How does a small protein grip a surface where charged side chains alternate with low patches of alanine and leucine? The charges are already well served by water, and the nonpolar patches offer little to bury. This is the problem posed by a mostly helical site on ribosomal RNA small subunit methyltransferase H from Candidatus Hydrogenedentes.

The target sequence is: MYLNHTNPKRPLLTVTSRKRPDQRDDVMGRCGPEGGLIMASHSITHVPVMAEHALELLRVRPNGVYVDATAGGGGHSLCIARRLDGGVLVALDRDPEAVASVKKRLADFPCAKVFKANYSEIDEVLARAAIETVDGVLFDLGVSSMQLEAARRGFSFQADGPLDMRMDTSAPVDAATWLANAGRAEIIRALRDFGDVGPAARIADKIIERRQKNRMKRTMDLAEAVADALDFVSGTPAEVRTVFQAVRMVVNEELKHLEAGLRAARALLAPAGRIVVITFHSGEDRMVKQLFRGWTRPEILLSADGRVIEKRAPLMRQVTRKPVLPGPDETERNPRSKSAKMRVVERMAPETMK

The starting design, a 93-residue minibinder, is: SAAERARLAEQFNEAVARLARALREQGFEGYDDRAFFVRALQREYRRLARAGGGGPRELIREVRELTRRIRRASPEEFRELVRELRRFREEHR

Predicted starting complex, target first:
């Protein structure tokens, strides 16, 4: 029999003999048991964005079937798994390191099934899991903290590393390869379309100049190309972050897979099932907004001469007309949440279509 | 036995997952049609498993054969396979 220790429900604070417990993060407590608030510095910084909103808007039921399409470090997956009693969680990620981490984190939850897969493959995953339909699917987009912290993965410029940026390390084209071979116009389009980068042409020219000198292989090479293009003498221009985002989105085909994943998720929803998407930049939000608008409008069929033949009721509804935003307390605690927007659609049940 | 039924169910699940993958890899973008077909196969498997006999094994074999046809298909042959899948869906509406 497990003994009832005196303080299973008290926060386990670092003993104050070190007078500065700088690594505490109160957000950990929202998804964990009340006794597990406190611990490791790196895992504390990985609290999932808008976790309570996601659970509420997914309408997580104990016996329901849910998919975390972007498992990452397992934050949302853990929050969902803790709510299940008789239900199922399917967690997937294209990054094998994320999959390994989530398997460990969810080891005590037999309701959880973890797969290495791109969310554009969600129907294949659900078939393998013997699941016909789901009550909710969550997309928490962008890069994980684990990806950002590992310099060898090349997602961040804060520590120099190879220009890799592959979310799936088995993929054939990394950032260095793409930047070595992409034409000027292609680079400009990527920077404008995926990064909203104003001086895209100047940056593209500096990228090309550096690659001709064999100096476009590491993350610092790319960051320096941006600084050079902007005549930046010291510090780091803001455009470095959005250039890294744009290159990452090309390397991983992020918007192509997102569209495919959302369409597949829609097809797999049970009646009253929901898709919840958290986006972190305007390109992601624009795609999700447009898809959800298209799915929730009546379909109008026209004859060859432009007359309305039929008006069909939509199969989906938007749960929220405006995106849901994180609260001020969360944005203060977690800077990553500042750009977050959550959008939700629901498959209509037959009785709501009468 | 229970162990044999579990093993067959696992083989079926894998066969259907490979079918879904083959459809995706051949560029079939009818997500609603794919999902409907997969669900129809899952429902048919459950029906055959409840009935007893060799039906589950035969369905697994048919799914595997269809997957091979999809992977080997020319573009024109693939369009014909998609029409066959659509007819199946219509028959099971």
């Amino acid at each position: 029999m497990y003994l009832n220790h005196t303080n299973p429900k008290r926060p386990l604070l670092t003993v104050t003999s070190r007078k500065r417990p700088d690594q505490r993060d109160d957000v950990m407590g929202r998804c964990g048991p009340e006794g597990g608030l406190i611990m490791a510095s790196h895992s504390i910084t990985h609290v999932p964005v808008m976790a309570e909103h996601a659970l509420e808007l997914l309408r997580v039921r104990p016996n329901g079937v849910y998919v975390d399409a972007t498992a990452g470090g397992g934050g949302h997956s853990l929050c969902i798994a803790r709510r299940l009693d008789g239900g199922v969680l399917v967690a997937l990620d294209r990054d094998p390191e994320a999959v390994a981490s989530v398997k460990k984190r969810l080891a005590d939850f037999p309701c959880a099934k973890v797969f290495k897969a791109n969310y554009s493959e969600i129907d294949e995953v659900l078939a393998r899991a013997a699941i016909e339909t789901v009550d909710g699917v969550l997309f928490d987009l962008g890069v994980s903290s684990m990806q950002l912290e590992a310099a060898r993965r090349g997602f961040s410029f804060q520590a120099d590393g190879p220009l890799d940026m592959r979310m799936d390390t088995s993929a054939p084209v990394d950032a260095a390869t793409w930047l070595a071979n992409a034409g000027r116009a292609e680079i400009i389009r990527a920077l404008r379309d995926f990064g909203d980068v104003g001086p895209a042409a100047r940056i593209a020219d500096k990228i090309i100049e550096r690659r001709q000198k064999n100096r476009m292989k590491r993350t610092m090479d790319l960051a320096e190309a941006v600084a050079d293009a902007l005549d930046f003498v010291s510090g780091t221009p803001a455009e470095v972050r959005t250039v890294f985002q744009a290159v990452r989105m090309v390397v991983n085909e992020e918007l192509k897979h997102l569209e495919a994943g959302l369409r597949a998720a829609r097809a797999l929803l049970a009646p009253a099932g929901r898709i919840v998407v958290i986006t972190f930049h305007s390109g992601e939000d624009r795609m999700v907004k447009q898809l959800f608008r298209g799915w929730t409008r009546p379909e109008i069929l026209l004859s060859a001469d432009g007359r309305v033949i039929e008006k069909r009721a939509p199969l989906m509804r938007q749960v929220t007309r405006k995106p849901v935003l994180p609260g001020p307390d969360e944005t203060e605690r977690n800077p990553r949440s500042k750009s977050a927007k959550m959008r939700v659609v629901e498959r209509m049940a037959p009785e709501t279509m009468k | 036995s229970a162990a044999e039924r579990a093993r067959l169910a696992e083989q079926f699940n894998e066969a259907v997952a490979r079918l879904a993958r083959a459809l995706r890899e051949q560029g079939f973008e009818g997500y609603d049609d794919r999902a409907f077909f997969v669900r129809a196969l899952q429902r048919e498997y459950r029906r055959l498993a409840r009935a007893g006999g060799g039906g589950p094994r035969e369905l697994i074999r048919e799914v595997r054969e269809l997957t091979r046809r999809i992977r080997r298909a020319s573009p024109e042959e693939f369009r014909e396979l998609v029409r066959e899948l659509r007819r199946f869906r219509e028959e099971h509406r």

All structures here are predicted, and every binding outcome is computed from them rather than measured. Each variant is made from the running best, initially the starting design, and compared with it.

In the binder's second helix, Arg39 rests against target Glu132 and hydrogen-bonds to the backbone of target Ala267, while Arg43 forms a salt bridge with Glu132. Is R39K/R43P an upgrade over the running best?

No, it is predicted to be a large downgrade, with no reliable placement on the target. Proline lacks the backbone NH that a helix uses for hydrogen bonding, making it the likelier culprit, although the two changes are not separated here.

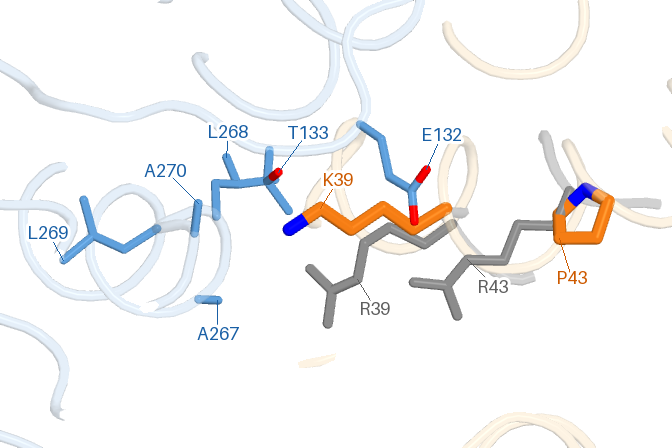
R39K/R43P laid onto the earlier pose, with old side chains gray, new ones orange, and target residues, including Glu132 and Ala267, blue. Throughout, dashed lines are the polar contacts of just the one model drawn; the description keeps to bonds found in a majority of the models.

What is the expected outcome of R39H, which replaces only the binder arginine spanning target Glu132 and Ala267?

Probably unchanged binding, so the starting design stays. His39 lies against Glu132 and hydrogen-bonds to its backbone. The binder shifts, and its Arg24 loses a salt bridge to target Glu121. The new contact may roughly offset those lost.

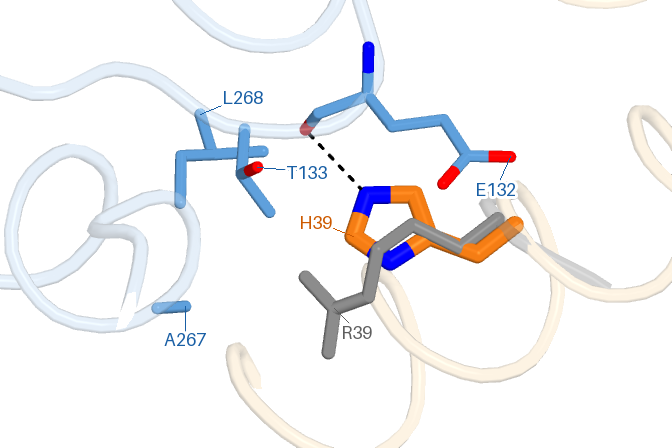
R39H beside target Glu132, Thr133, Ala267 and Leu268.

R43Y puts tyrosine where binder Arg43 pairs with target Glu132: gain, loss, or wash?

A predicted loss. The binder moves, and Tyr43 only grazes target Asn7 and Glu132. A neutral ring presumably cannot replace arginine's attraction to the carboxylate.

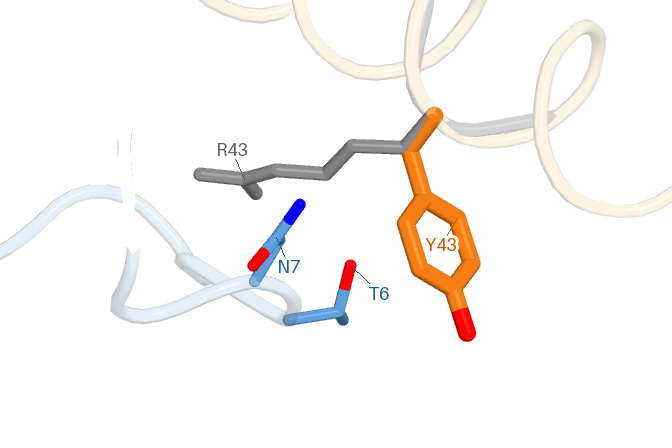
R43Y near target Thr6 and Asn7, with the old binder laid onto the new pose.

Gln42, also on the binder's second helix, brushes target Leu126, Ala127, Ala130, Ile131 and Glu132. Does Q42A make the binder stick better?

No, modelled binding is far worse, and no dependable pose emerges. Such light contacts hardly explain so large a drop, but alanine may leave a gap over this mostly nonpolar patch.

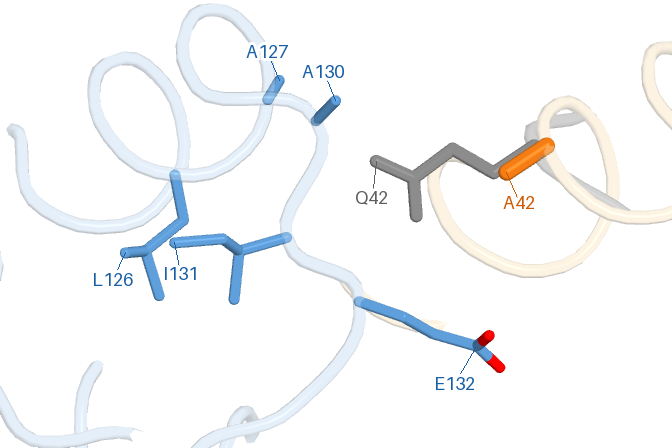
Q42A laid onto the earlier pose, near target Ala127, Ala130, Ile131 and Glu132.

Earlier in that helix, binder Tyr31 lies across target Ala260, Arg263 and Ala264. Does Y31L make a weaker binder?

Yes, a much weaker one in the prediction. Leu31 keeps only Ala260. In the shifted pose, binder Ala35 leaves target Ala267, binder Ala35 and Arg39 meet target Leu268, and binder Arg34 hydrogen-bonds to the backbone of target Ser120. These additions apparently cannot compensate for the way the broad ring seats the helix.

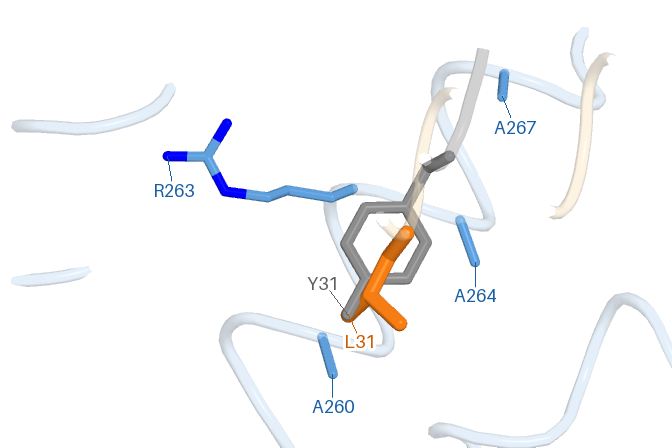
Y31L beside target Ala260, Arg263, Ala264 and Ala267.

On the binder's first helix, Ala17 nestles against target Glu124 and Arg128, while Arg24 leans on target Glu121 and forms salt bridges with it and Glu124. Is A17G/R24L an upgrade?

No, it is a steep computed downgrade, with the pose left uncertain. Glycine may loosen the helix, and leucine cannot pair with the acidic patch. Either or both could be responsible.

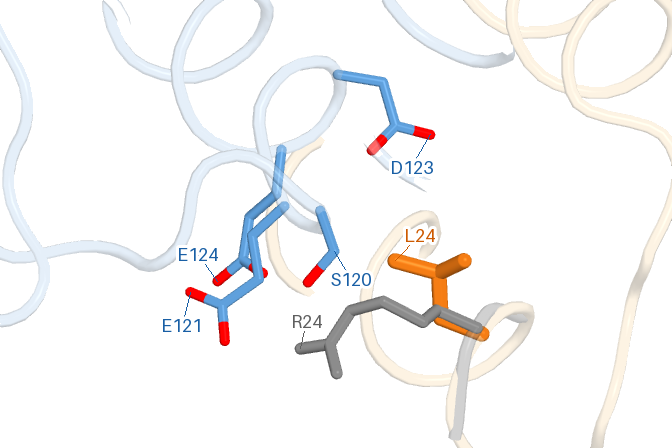
R24L, with the variant laid onto the earlier pose, near target Glu121, Asp123 and Glu124.

Arg46, on the binder's second helix, forms a salt bridge with target Glu132. What outcome is expected from R46K?

Probably unchanged binding, and the change is not carried forward. Lys46 keeps the salt bridge despite a shift in pose, suggesting that either positive side chain serves in this design.

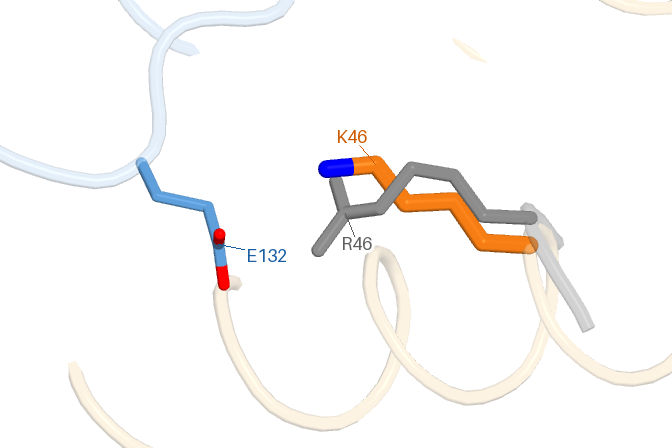
R46K beside target Glu132.

Binder Val16, on the first helix, touches target Ala127, which also belongs to the patch skimmed by binder Gln42. A quick check on V16F/Q42L: gain, loss, or wash?

A large predicted loss, with no trustworthy pose from which to read contacts. Phenylalanine may crowd Ala127, or branched leucine may fit the patch poorly. Their effects cannot be told apart.

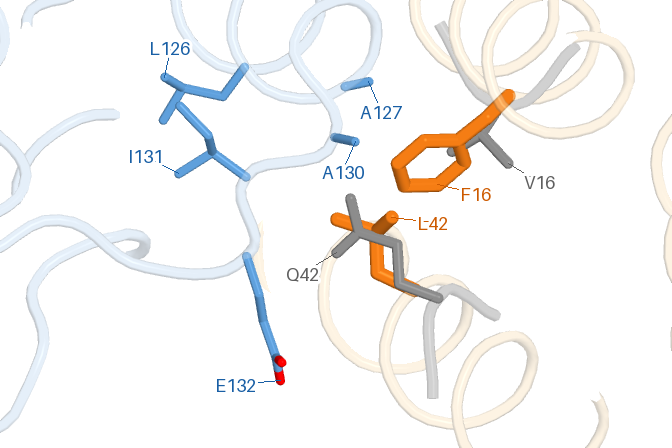
V16F/Q42L near target Leu126, Ala127, Ala130, Ile131 and Glu132.

In the binder's first helix, Asn13 meets target Arg128 and Ala130, and Ala17 sits against target Glu124 and Arg128. Would N13M/A17N help the binder hold on?

No, predicted binding is far worse, and the binder cannot be placed with confidence. Both variants that replace Ala17 fare badly, consistent with a need for a small, helix-favoring residue, but each carries another change.

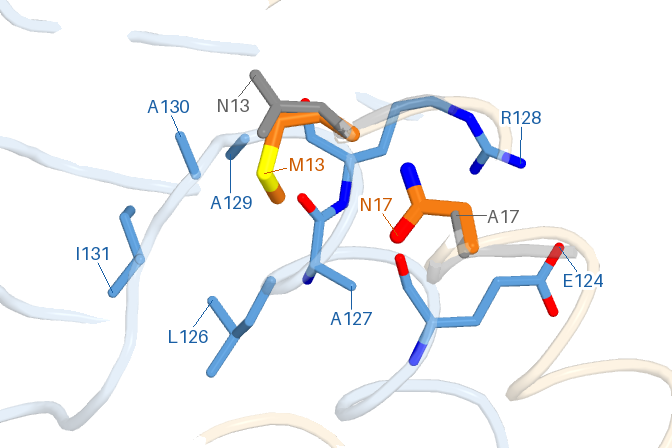
N13M/A17N laid onto the earlier pose, near target Glu124, Arg128 and Ala130.

Binder Gln42 makes only glancing contact with the target around Ala130 and Ile131. Might Q42M weaken binding?

It is predicted to strengthen it, in fact, and this variant becomes the running best. The pose adjusts, and Met42 settles against target Ala130, Ile131 and Glu132. Methionine offers similar unbranched reach without the polar amide, which plausibly lets it cover a patch that alanine is too short to fill.

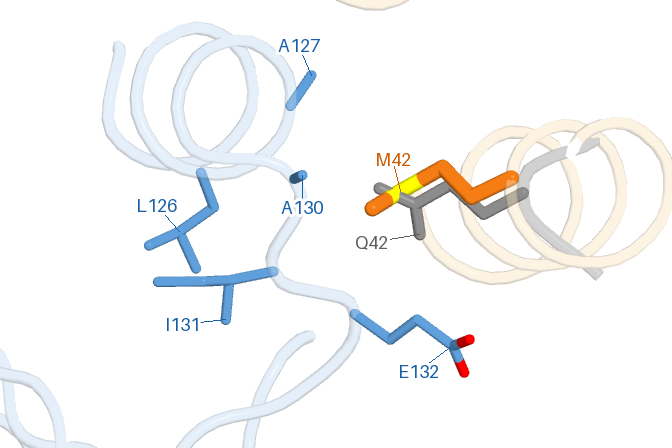
Q42M beside target Leu126, Ala127, Ala130, Ile131 and Glu132.

With Met42 in place, binder Tyr31 still covers target Ala260, Arg263 and Ala264. Is Y31M an upgrade over the running best?

No, it is a predicted downgrade. Met31 retains only Ala260, and binder Asn13 and Ala35 lose their respective contacts with target Arg128 and Ala267. Binder Asp32 gains packing and a salt bridge with target Arg263, and binder Arg34 bonds to the backbone of target Ser120. Again, new polar contacts seem not to make up for the ring.

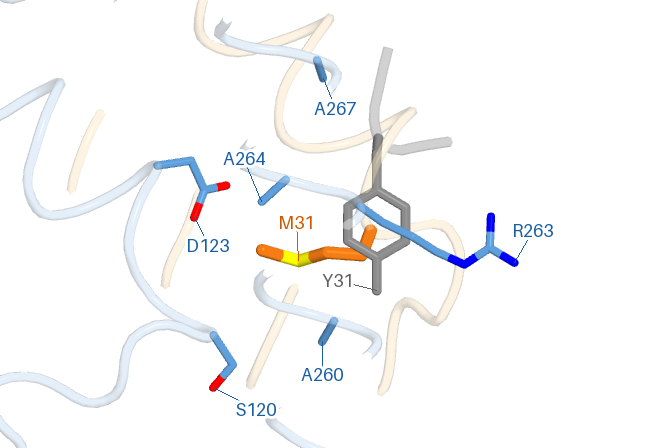
Y31M among target residues including Ala260, Arg263, Ala264 and Ala267.

In the running best, binder Arg46 lies against target Glu132 as well as pairing with its charge. What is the expected outcome of R46K now?

Probably diminished binding, so arginine stays. Lys46 preserves the salt bridge but not the packing. The same change was neutral earlier, perhaps because arginine then had no such packing to lose.

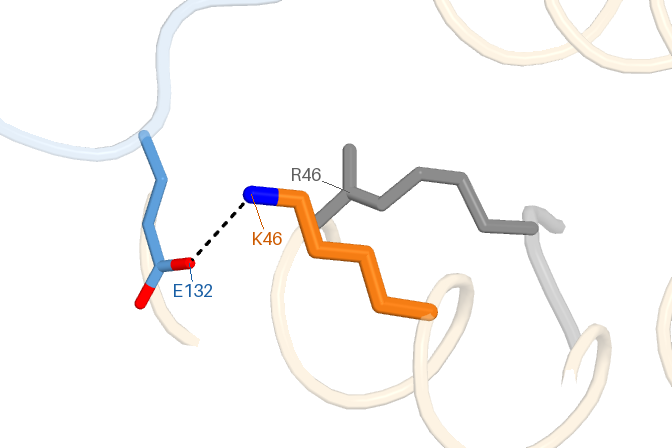
R46K next to target Glu132.

Neither Leu23, in the binder's first helix, nor Arg93, at its C terminus, makes lasting contact with the target. Is L23F/R93S a gain, a loss, or a wash?

A predicted gain, and both changes join Met42 in the running best. Neither new residue steadily touches the target. Elsewhere, binder Ala20 gains contact with target Asp123, while binder Tyr31 gives up target Ala260. The effect may be indirect, but the contacts do not explain it, and neither change can be credited alone.

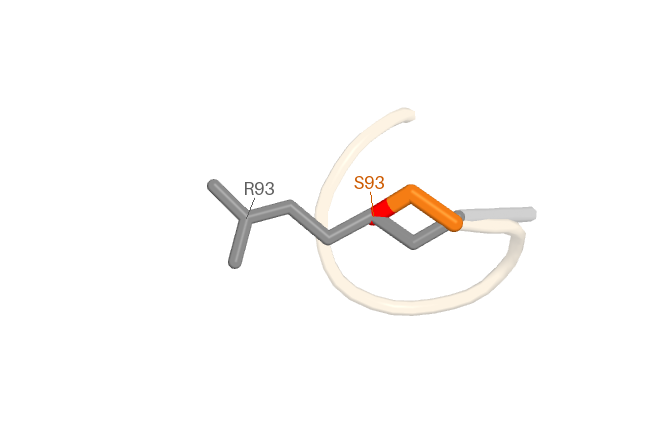
R93S, with no target residue close enough to be drawn.

Binder Tyr31 now rests on target Arg263 and Ala264. Does Y31I make the binder stick better?

No, computed binding is far worse. Ile31 touches the same residues, but the pose shifts and binder Ala35 loses target Ala267, as it does with leucine or methionine at position 31. This shared loss suggests that tyrosine helps position the next turn of the helix.

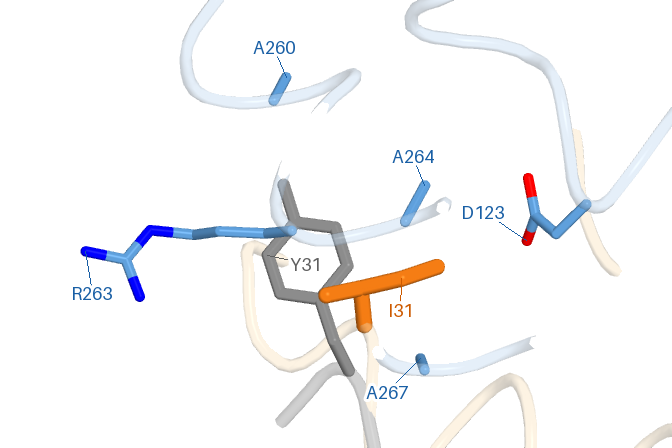
Y31I beside target Asp123, Ala260, Arg263, Ala264 and Ala267.

The best design overall carries L23F/Q42M/R93S. It has a confidently modelled interface and is predicted to bind far better than the starting design.

Its sequence is: SAAERARLAEQFNEAVARLARAFREQGFEGYDDRAFFVRALMREYRRLARAGGGGPRELIREVRELTRRIRRASPEEFRELVRELRRFREEHS

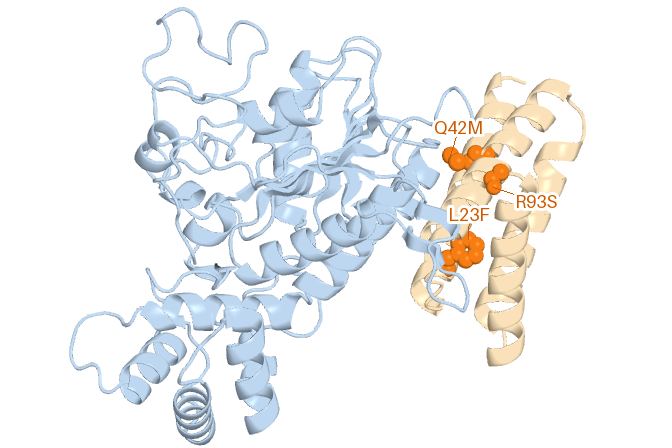
The whole final complex, with the target pale blue, the binder pale orange, and side chains that differ from the start as orange spheres.

Against this target, the predictions favor two helices that combine close packing with complementary charges. On the binder's first helix, Val16, Ala17 and Ala20 lay small nonpolar side chains along the target's Asp123 to Arg128 stretch. Binder Arg21 and Arg24 pair with target Glu124, and binder Glu14 with target Arg128. This is the modelled arrangement, and none of these positions is tested alone.

On the second helix, the predictions favor tyrosine at 31 over target Arg263 and Ala264, with binder Ala35 seated on target Ala267 and binder Arg34 paired with target Asp123. Position 42 does best with methionine's long, flexible, nonpolar chain against target Ala130 and Ile131. Arginines at 43 and 46 suit target Glu132, while position 39 tolerates histidine in the starting design. Away from the target, binder Phe23 and Ser93 are favored as a pair. The predictions discourage trading the ring at 31 for an aliphatic chain, shortening 42 or removing the charge at 43, and, less certainly, putting proline or glycine in these helices or enlarging 16 and 17.